The binder covers a patch of a YbaK/EbsC family protein from Edaphovirga cremea where a helix near the N-terminus, bearing exposed leucines among charged residues, lies beside a loop rich in phenylalanine and proline. The end of another helix borders the site.

Target sequence: MNNDSVHTKIRNLLDLHDIKYQTLHHESVGKSDEVAKARGTRLEQGAKALLCFNGEKYLLAILPANKKLDFKALAAATGGKRVSLADRGKTEEITGCVIGSIPPFTFNPCIELVVDPSILELDEIAFNAGRLDCSIVMKRIDYEKIIRKSGTRLLPITKESHDERGENGTPA

Starting design, an 81-residue minibinder: PSEEEIVRELLRILLEAKREGNQNLANAALYALQRIADDGNEEAKKILKEYFKKGILAQYLFLFASVFDTQEERREYARAQ

Here is the predicted structure of the unmutated complex.
């Protein structure tokens, strides 16, 4: 029930902006490579969402699926406190999403969205839309408009990955 | 107090908390407003739409886009931008 609620919130947001997007239904897959294949998209088009905690607040870090989160960079950019991935159970509770289905949006005021600028270099982004078996593909320029209107911080929080692999619970 | 008065007071609290940098209070007000709107309160939706059309709550559209639940309302919002 709550998973459908997040998916519905995403569609309402995009519809409000009159944004065209493609909805793709696929098998539930836990690896970014497999999700990219199921969608027919490149790995780097996947918008990976990682919920982090710095001891005081939650940060949802958005980055291309072919890159790794630089936890030190995120910490330095958001107050200097140590940052780590949030607990899995807590993540599902406060995002309303099963791990791996978290979209690059937040519908919880206690979570701050932080986006790596390399997302803005893409033509399209693809992401699991609140469900492990459902993805959305949309133009990056439309995503950019939404996040800029929200005042979302664009912070360089990634490193290149030599061995980027799909991980369970994190869609591309 | 009426539902309208509660919603407008929550909005006043939100905007003042933002100005003062009181993030915890701002989040609490946002969460309360979101719950009221998500429960289908028509007065809350009306008031929130007023604020969004004026650009006052633009950064919080993520939390409240569902208050615009018809195609006509979405088109009206898009034109006001």
């Amino acid at each position: 029930m709550n998973n459908d609620s997040v998916h519905t919130k995403i569609r309402n947001l995009l519809d409000l902006h009159d944004i065209k997007y493609q909805t793709l239904h696929h098998e539930s897959v836990g690896k970014s490579d497999e999700v990219a294949k199921a969608r027919g998209t490149r790995l780097e088009q996947g918008a990976k969402a990682l919920l982090c905690f710095n001891g005081e607040k939650y940060l949802l870090a958005i980055l291309p699926a072919n890159k790794k989160l630089d936890f030190k960079a995120l910490a330095a950019a958001t107050g200097g406190k140590r940052v780590s991935l949030a607990d899995r159970g807590k993540t599902e509770e406060i995002t309303g999403c099963v791990i791996g289905s978290i979209p690059p949006f937040t519908f919880n005021p206690c979570i701050e969205l932080v986006v790596d600028p390399s997302i803005l270099e893409l033509d399209e982004i693809a992401f699991n839309a609140g469900r492990l078996d459902c993805s959305i593909v949309m133009k990056r320029i439309d995503y950019e408009k939404i996040i800029r209107k929200s005042g979302t911080r664009l912070l360089p929080i990634t490193k290149e990955s030599h061995d980027e692999r799909g991980e369970n619970g994190t869609p591309a | 107090p009426s539902e309208e008065e509660i919603v407008r007071e929550l909005l006043r609290i939100l905007l003042e908390a933002k100005r003062e940098g009181n993030q915890n209070l701002a989040n609490a007000a946002l969460y309360a407003l979101q719950r009221i709107a998500d429960d289908g309160n028509e007065e809350a939706k009306k008031i929130l739409k007023e604020y969004f059309k004026k650009g006052i709550l633009a950064q919080y559209l993520f939390l409240f886009a569902s208050v615009f639940d018809t195609q006509e309302e979405r088109r009206e919002y898009a034109r006001a931008q």

The binder's fourth helix sits in the middle, facing target Leu13, Leu16 and the loop from Phe105 to Pro109. Its second helix also meets that loop, and its fifth lies against target Asp15 and Leu16. Plausible as they may seem, all structures and binding effects here are computed, not measured. Each trial makes one replacement in the incumbent, the best design so far.

## Trial 1: Q59K

By the model's reckoning, Q59K is a far weaker binder than the starting design. Binder Gln59, in a loop, rests against target Ser150, whereas lysine finds no lasting partner. The binder gains contacts elsewhere, but its Phe62 and Ala65 leave target Leu13, and its Phe68 leaves Leu16. This edge position may help seat the hydrophobic center.

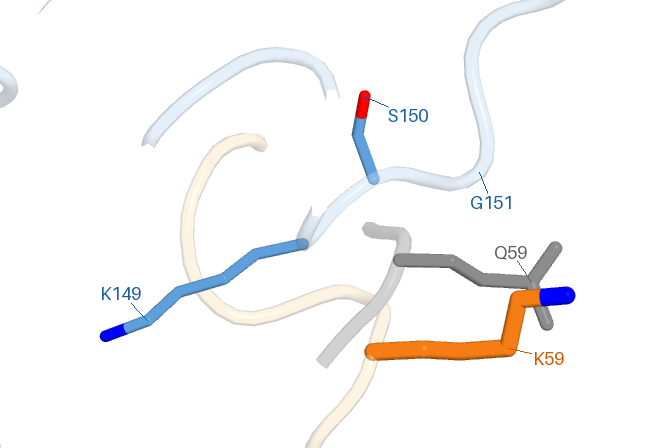
Q59K near target Lys149, Ser150 and Gly151, with the old side chain gray, the new one orange and target residues blue. The close-ups each come from a single predicted structure, whose polar contacts are dashed; the text counts only contacts that most of the models share.

## Trial 2: R74A

R74A is classed as strongly reducing predicted affinity. Arg74, on the binder's fifth helix, lies against target Asp15 and Leu16, while alanine only grazes Leu16. The binder shifts and its Arg75 reaches both residues, apparently a poor substitute for a long side chain at 74.

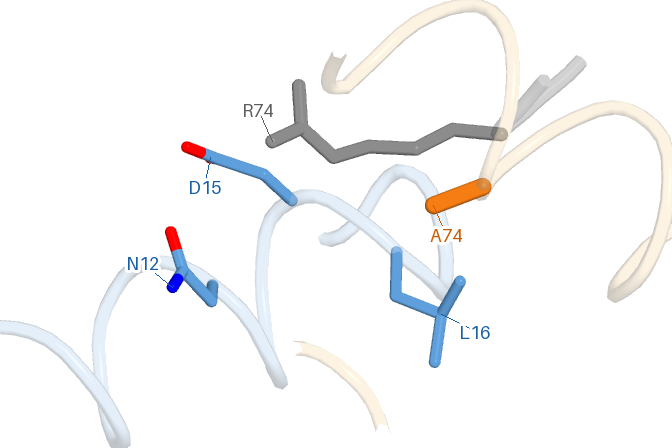
R74A near target Asn12, Asp15 and Leu16.

## Trial 3: L63Q

Owing to L63Q, the modeled complex weakens. Leu63, on the binder's fourth helix, nestles against target Phe107, Asn108 and Pro109. Glutamine merely brushes this loop, and binder Tyr31 loses Pro109 too. A polar amide is probably a poor match for the phenylalanine and proline rings.

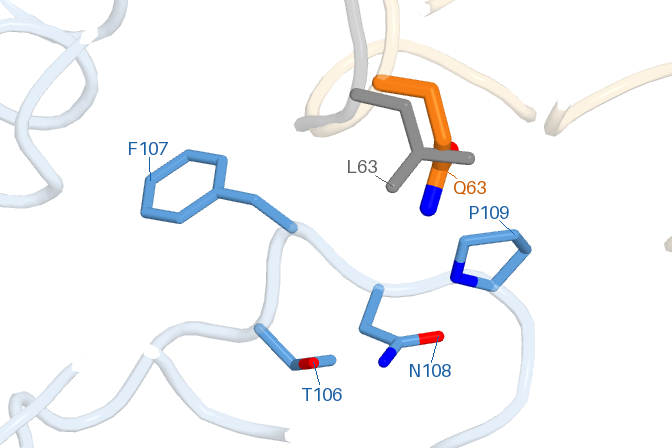
L63Q beside target Thr106, Phe107, Asn108 and Pro109.

## Trial 4: R74M

When R74M is modeled, the complex is destabilized. Methionine keeps arginine's contact with target Leu16 but not with Asp15, and the binder again shifts. The setback is smaller than with alanine, suggesting that a long hydrocarbon stem does part of the job and arginine's charged tip adds to it.

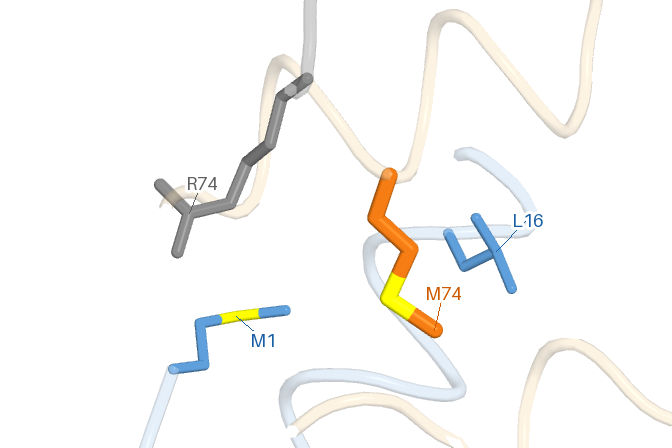
R74M near target Met1 and Leu16, with the old binder laid onto the new pose.

## Trial 5: Q59Y

I'd call Q59Y a heavy loser for predicted binding. With tyrosine replacing the glutamine beside target Ser150, the binder cannot be placed reliably, so there are no new contacts to interpret. The starting design remains the incumbent.

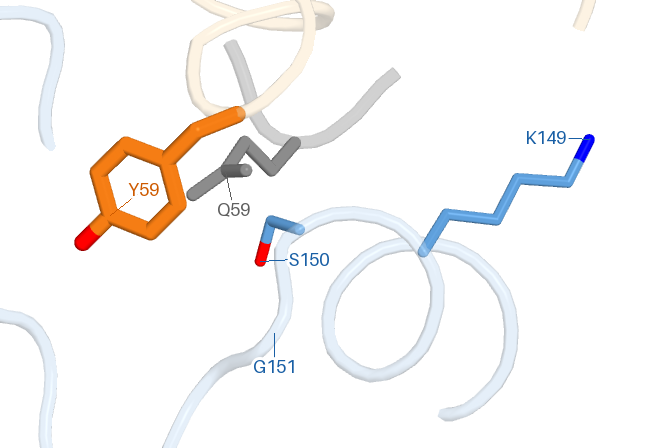
Q59Y near target Lys149, Ser150 and Gly151.

## Trial 6: L48I

All told, L48I is predicted to bind more strongly, and it becomes the incumbent. Neither leucine nor isoleucine at this position in the binder's third helix keeps contact with the target. Elsewhere, binder Asp38 settles against target Asn2, and binder Ala65 loses Leu13. The contacts do not explain the gain, though altered packing inside the binder might.

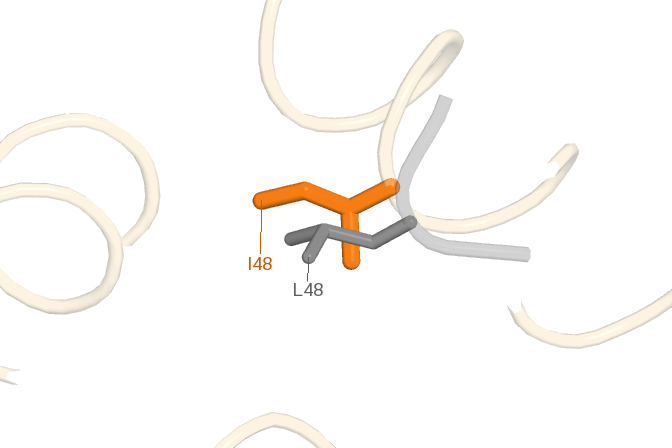
L48I, with no target residue close enough to be drawn.

## Trial 7: F68Y

The model rates F68Y a weaker binder than the incumbent. Both rings touch target Leu16 from a binder loop, so the added hydroxyl brings no new partner. Binder Asp38 trades target Asn2 for a salt bridge with Lys9, and binder Gln59 loses Ser150, so the cost may be indirect.

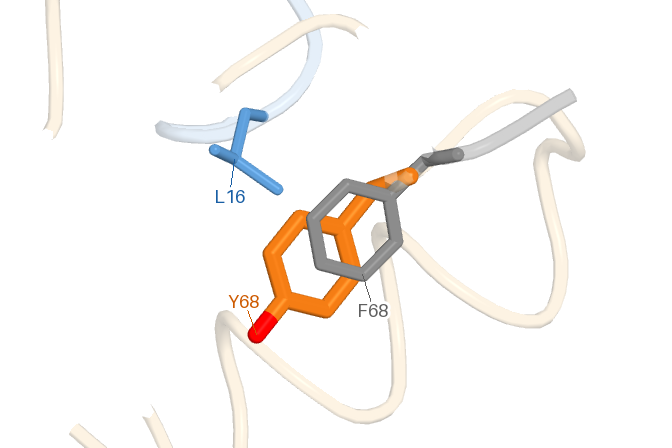
F68Y beside target Leu16.

## Trial 8: Q34Y

Q34Y falls among the replacements that sharply reduce predicted affinity. Gln34, on the binder's second helix, hydrogen-bonds to the backbone of target Phe107. Tyrosine keeps that bond and adds contact with Pro109, while binder Asp38 stops resting against Asn2. These modest changes do not account for so large a drop.

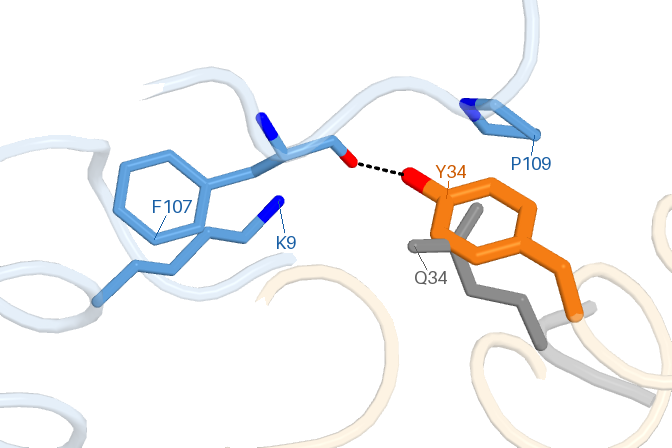
Q34Y near target Lys9, Phe107 and Pro109.

## Trial 9: Q59W

With Q59W, the predicted complex weakens greatly. Where glutamine meets target Ser150, tryptophan, like tyrosine, leaves the binder without a trustworthy placement. Together with lysine, these results suggest that the spot suits a neutral side chain of modest size.

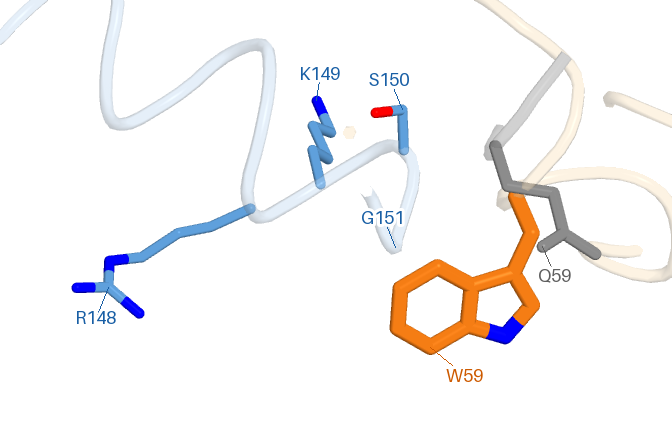
Q59W near target Arg148, Lys149, Ser150 and Gly151.

## Trial 10: F62M

Modeling F62M stabilizes the complex, and the replacement is carried forward alongside L48I. In the incumbent, Phe62 on the binder's fourth helix touches target Leu13, Thr106 and Ser150. Methionine keeps Leu13 and exchanges the polar partners for Phe105 and Leu113, while binder Ala65 regains Leu13. A flexible chain seems to fit this hydrophobic recess better than a rigid ring, even though binder Asp38 lets go of Asn2.

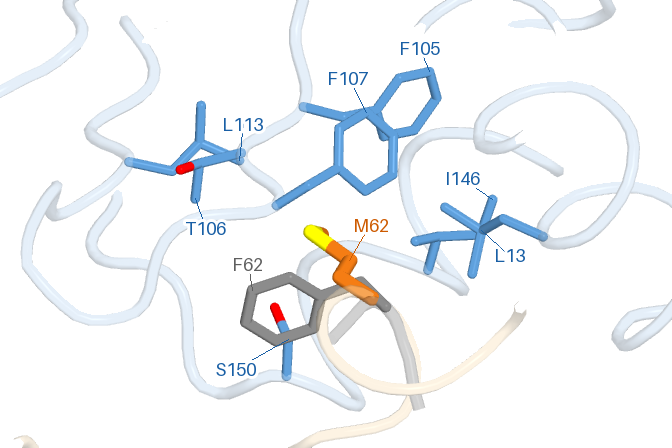
F62M among target Leu13, Phe105, Thr106, Phe107, Leu113, Ile146 and Ser150.

## Trial 11: Q34Y

With Met62 now in the binder, I'd call Q34Y about neutral for predicted binding. Tyrosine again preserves the hydrogen bond to the backbone of target Phe107 and reaches Pro109, but binder Leu30 loses that proline, perhaps canceling any benefit. Gln34 stays. The contrast with trial 8 shows how much a replacement can depend on the surrounding design.

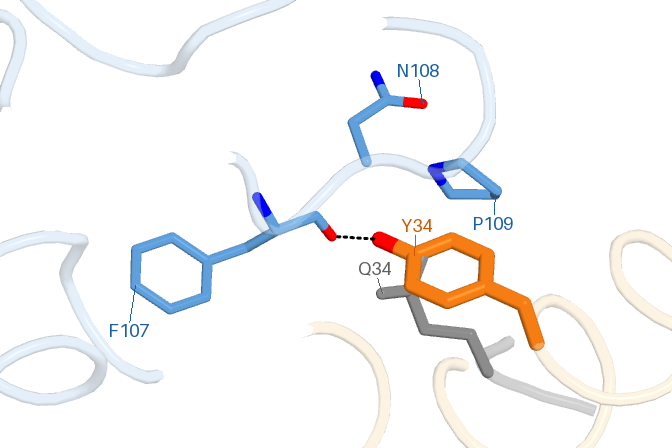
Q34Y beside target Phe107, Asn108 and Pro109.

## Trial 12: Y77W

Overall, Y77W is expected to bind much as the incumbent does, and it is not kept. Tyr77, on the binder's fifth helix, leans on target Leu16, and tryptophan does the same. The larger ring finds no further partner.

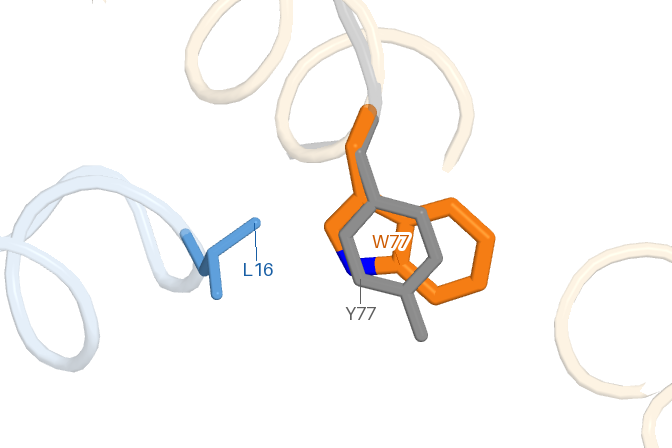
Y77W beside target Leu16.

## Trial 13: A65V

By the model's reckoning, A65V is a stronger binder than the incumbent and takes its place. Ala65, on the binder's fourth helix, touches target Asn12 and Leu13. Valine keeps these and extends to Lys9 and Leu16, its methyl groups probably filling space along the target helix. Binder Asp38 and Ser66 also form hydrogen bonds with target Asn2.

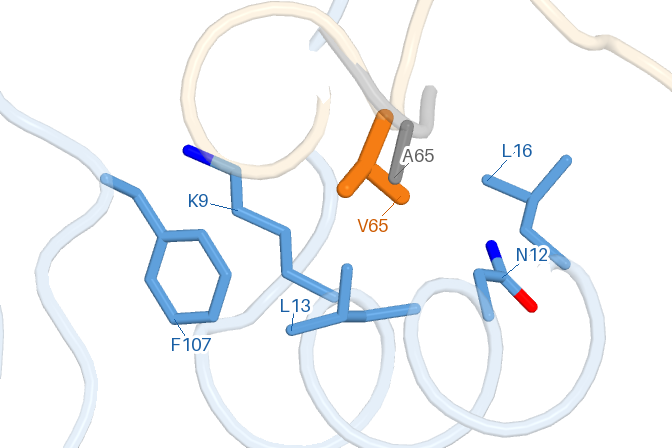
A65V among target Lys9, Asn12, Leu13, Leu16 and Phe107.

## Trial 14: Y77F

Y77F is classed as roughly neutral for predicted affinity, so Tyr77 stays. Phenylalanine maintains the contact with target Leu16. As tryptophan also made little difference, an aromatic face seems sufficient here, with or without a hydroxyl.

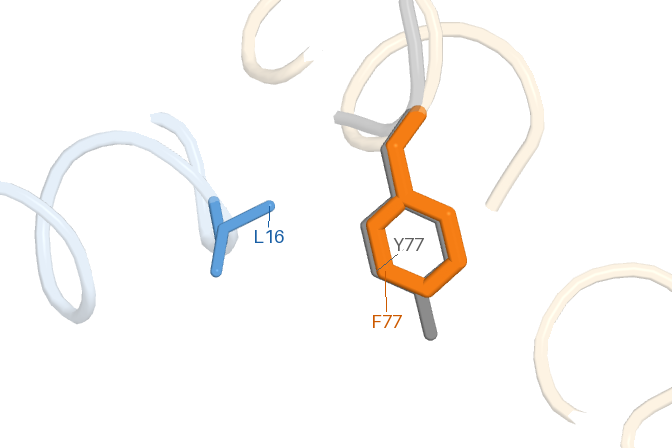
Y77F beside target Leu16.

## Trial 15: V65D

Owing to V65D, the modeled complex weakens severely. Aspartate forms a salt bridge with target Lys9 and a hydrogen bond with Asn12, but gives up valine's hold on Leu13 and Leu16. The binder shifts, its Asp38 leaving Asn2 and its Gln59 leaving Ser150. The new polar bonds probably cannot repay the cost of putting a charge beside the leucines.

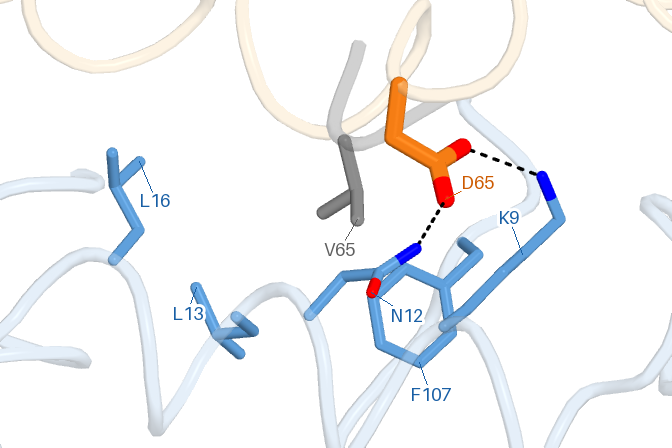
V65D among target Lys9, Asn12, Leu13, Leu16 and Phe107.

## What this target wants

The best design combines L48I, F62M and A65V. It is predicted to bind far better than the start, with a confidently modeled interface.

Final sequence: PSEEEIVRELLRILLEAKREGNQNLANAALYALQRIADDGNEEAKKIIKEYFKKGILAQYLMLFVSVFDTQEERREYARAQ

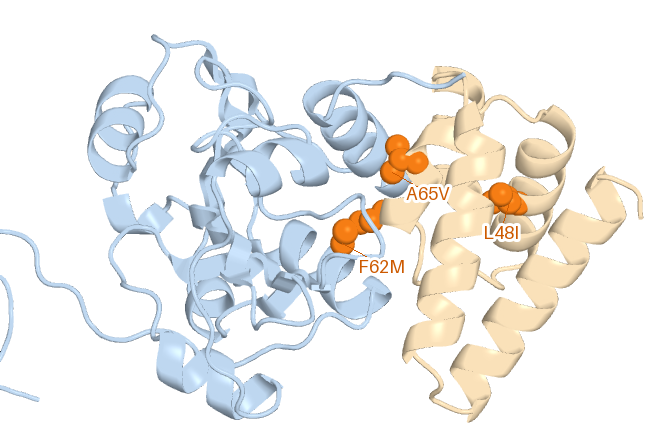
The final complex, with the target pale blue, the binder pale orange and the side chains changed by L48I, F62M and A65V as orange spheres.

The predictions favor a hydrophobic center on the binder's fourth helix: flexible methionine at 62 against target Leu13 and Phe105, compact valine at 65 against Leu13 and Leu16, and leucine at 63 against the loop from Phe107 to Pro109. Binder Leu61, Phe68 and an aromatic residue at 77 help cover Leu16.

Around that center, they favor binder Gln59 beside target Ser150, the long, charged Arg74 across Asp15 and Leu16, and Gln34 bonded to the backbone of Phe107. Isoleucine is preferred at 48, away from the interface.

They argue against lysine or large rings at 59, glutamine at 63, aspartate at 65, tyrosine at 68, and alanine or methionine at 74. Tyrosine at 34 is neutral at best. In these models, a new salt bridge does not make up for uncovering the target's leucines.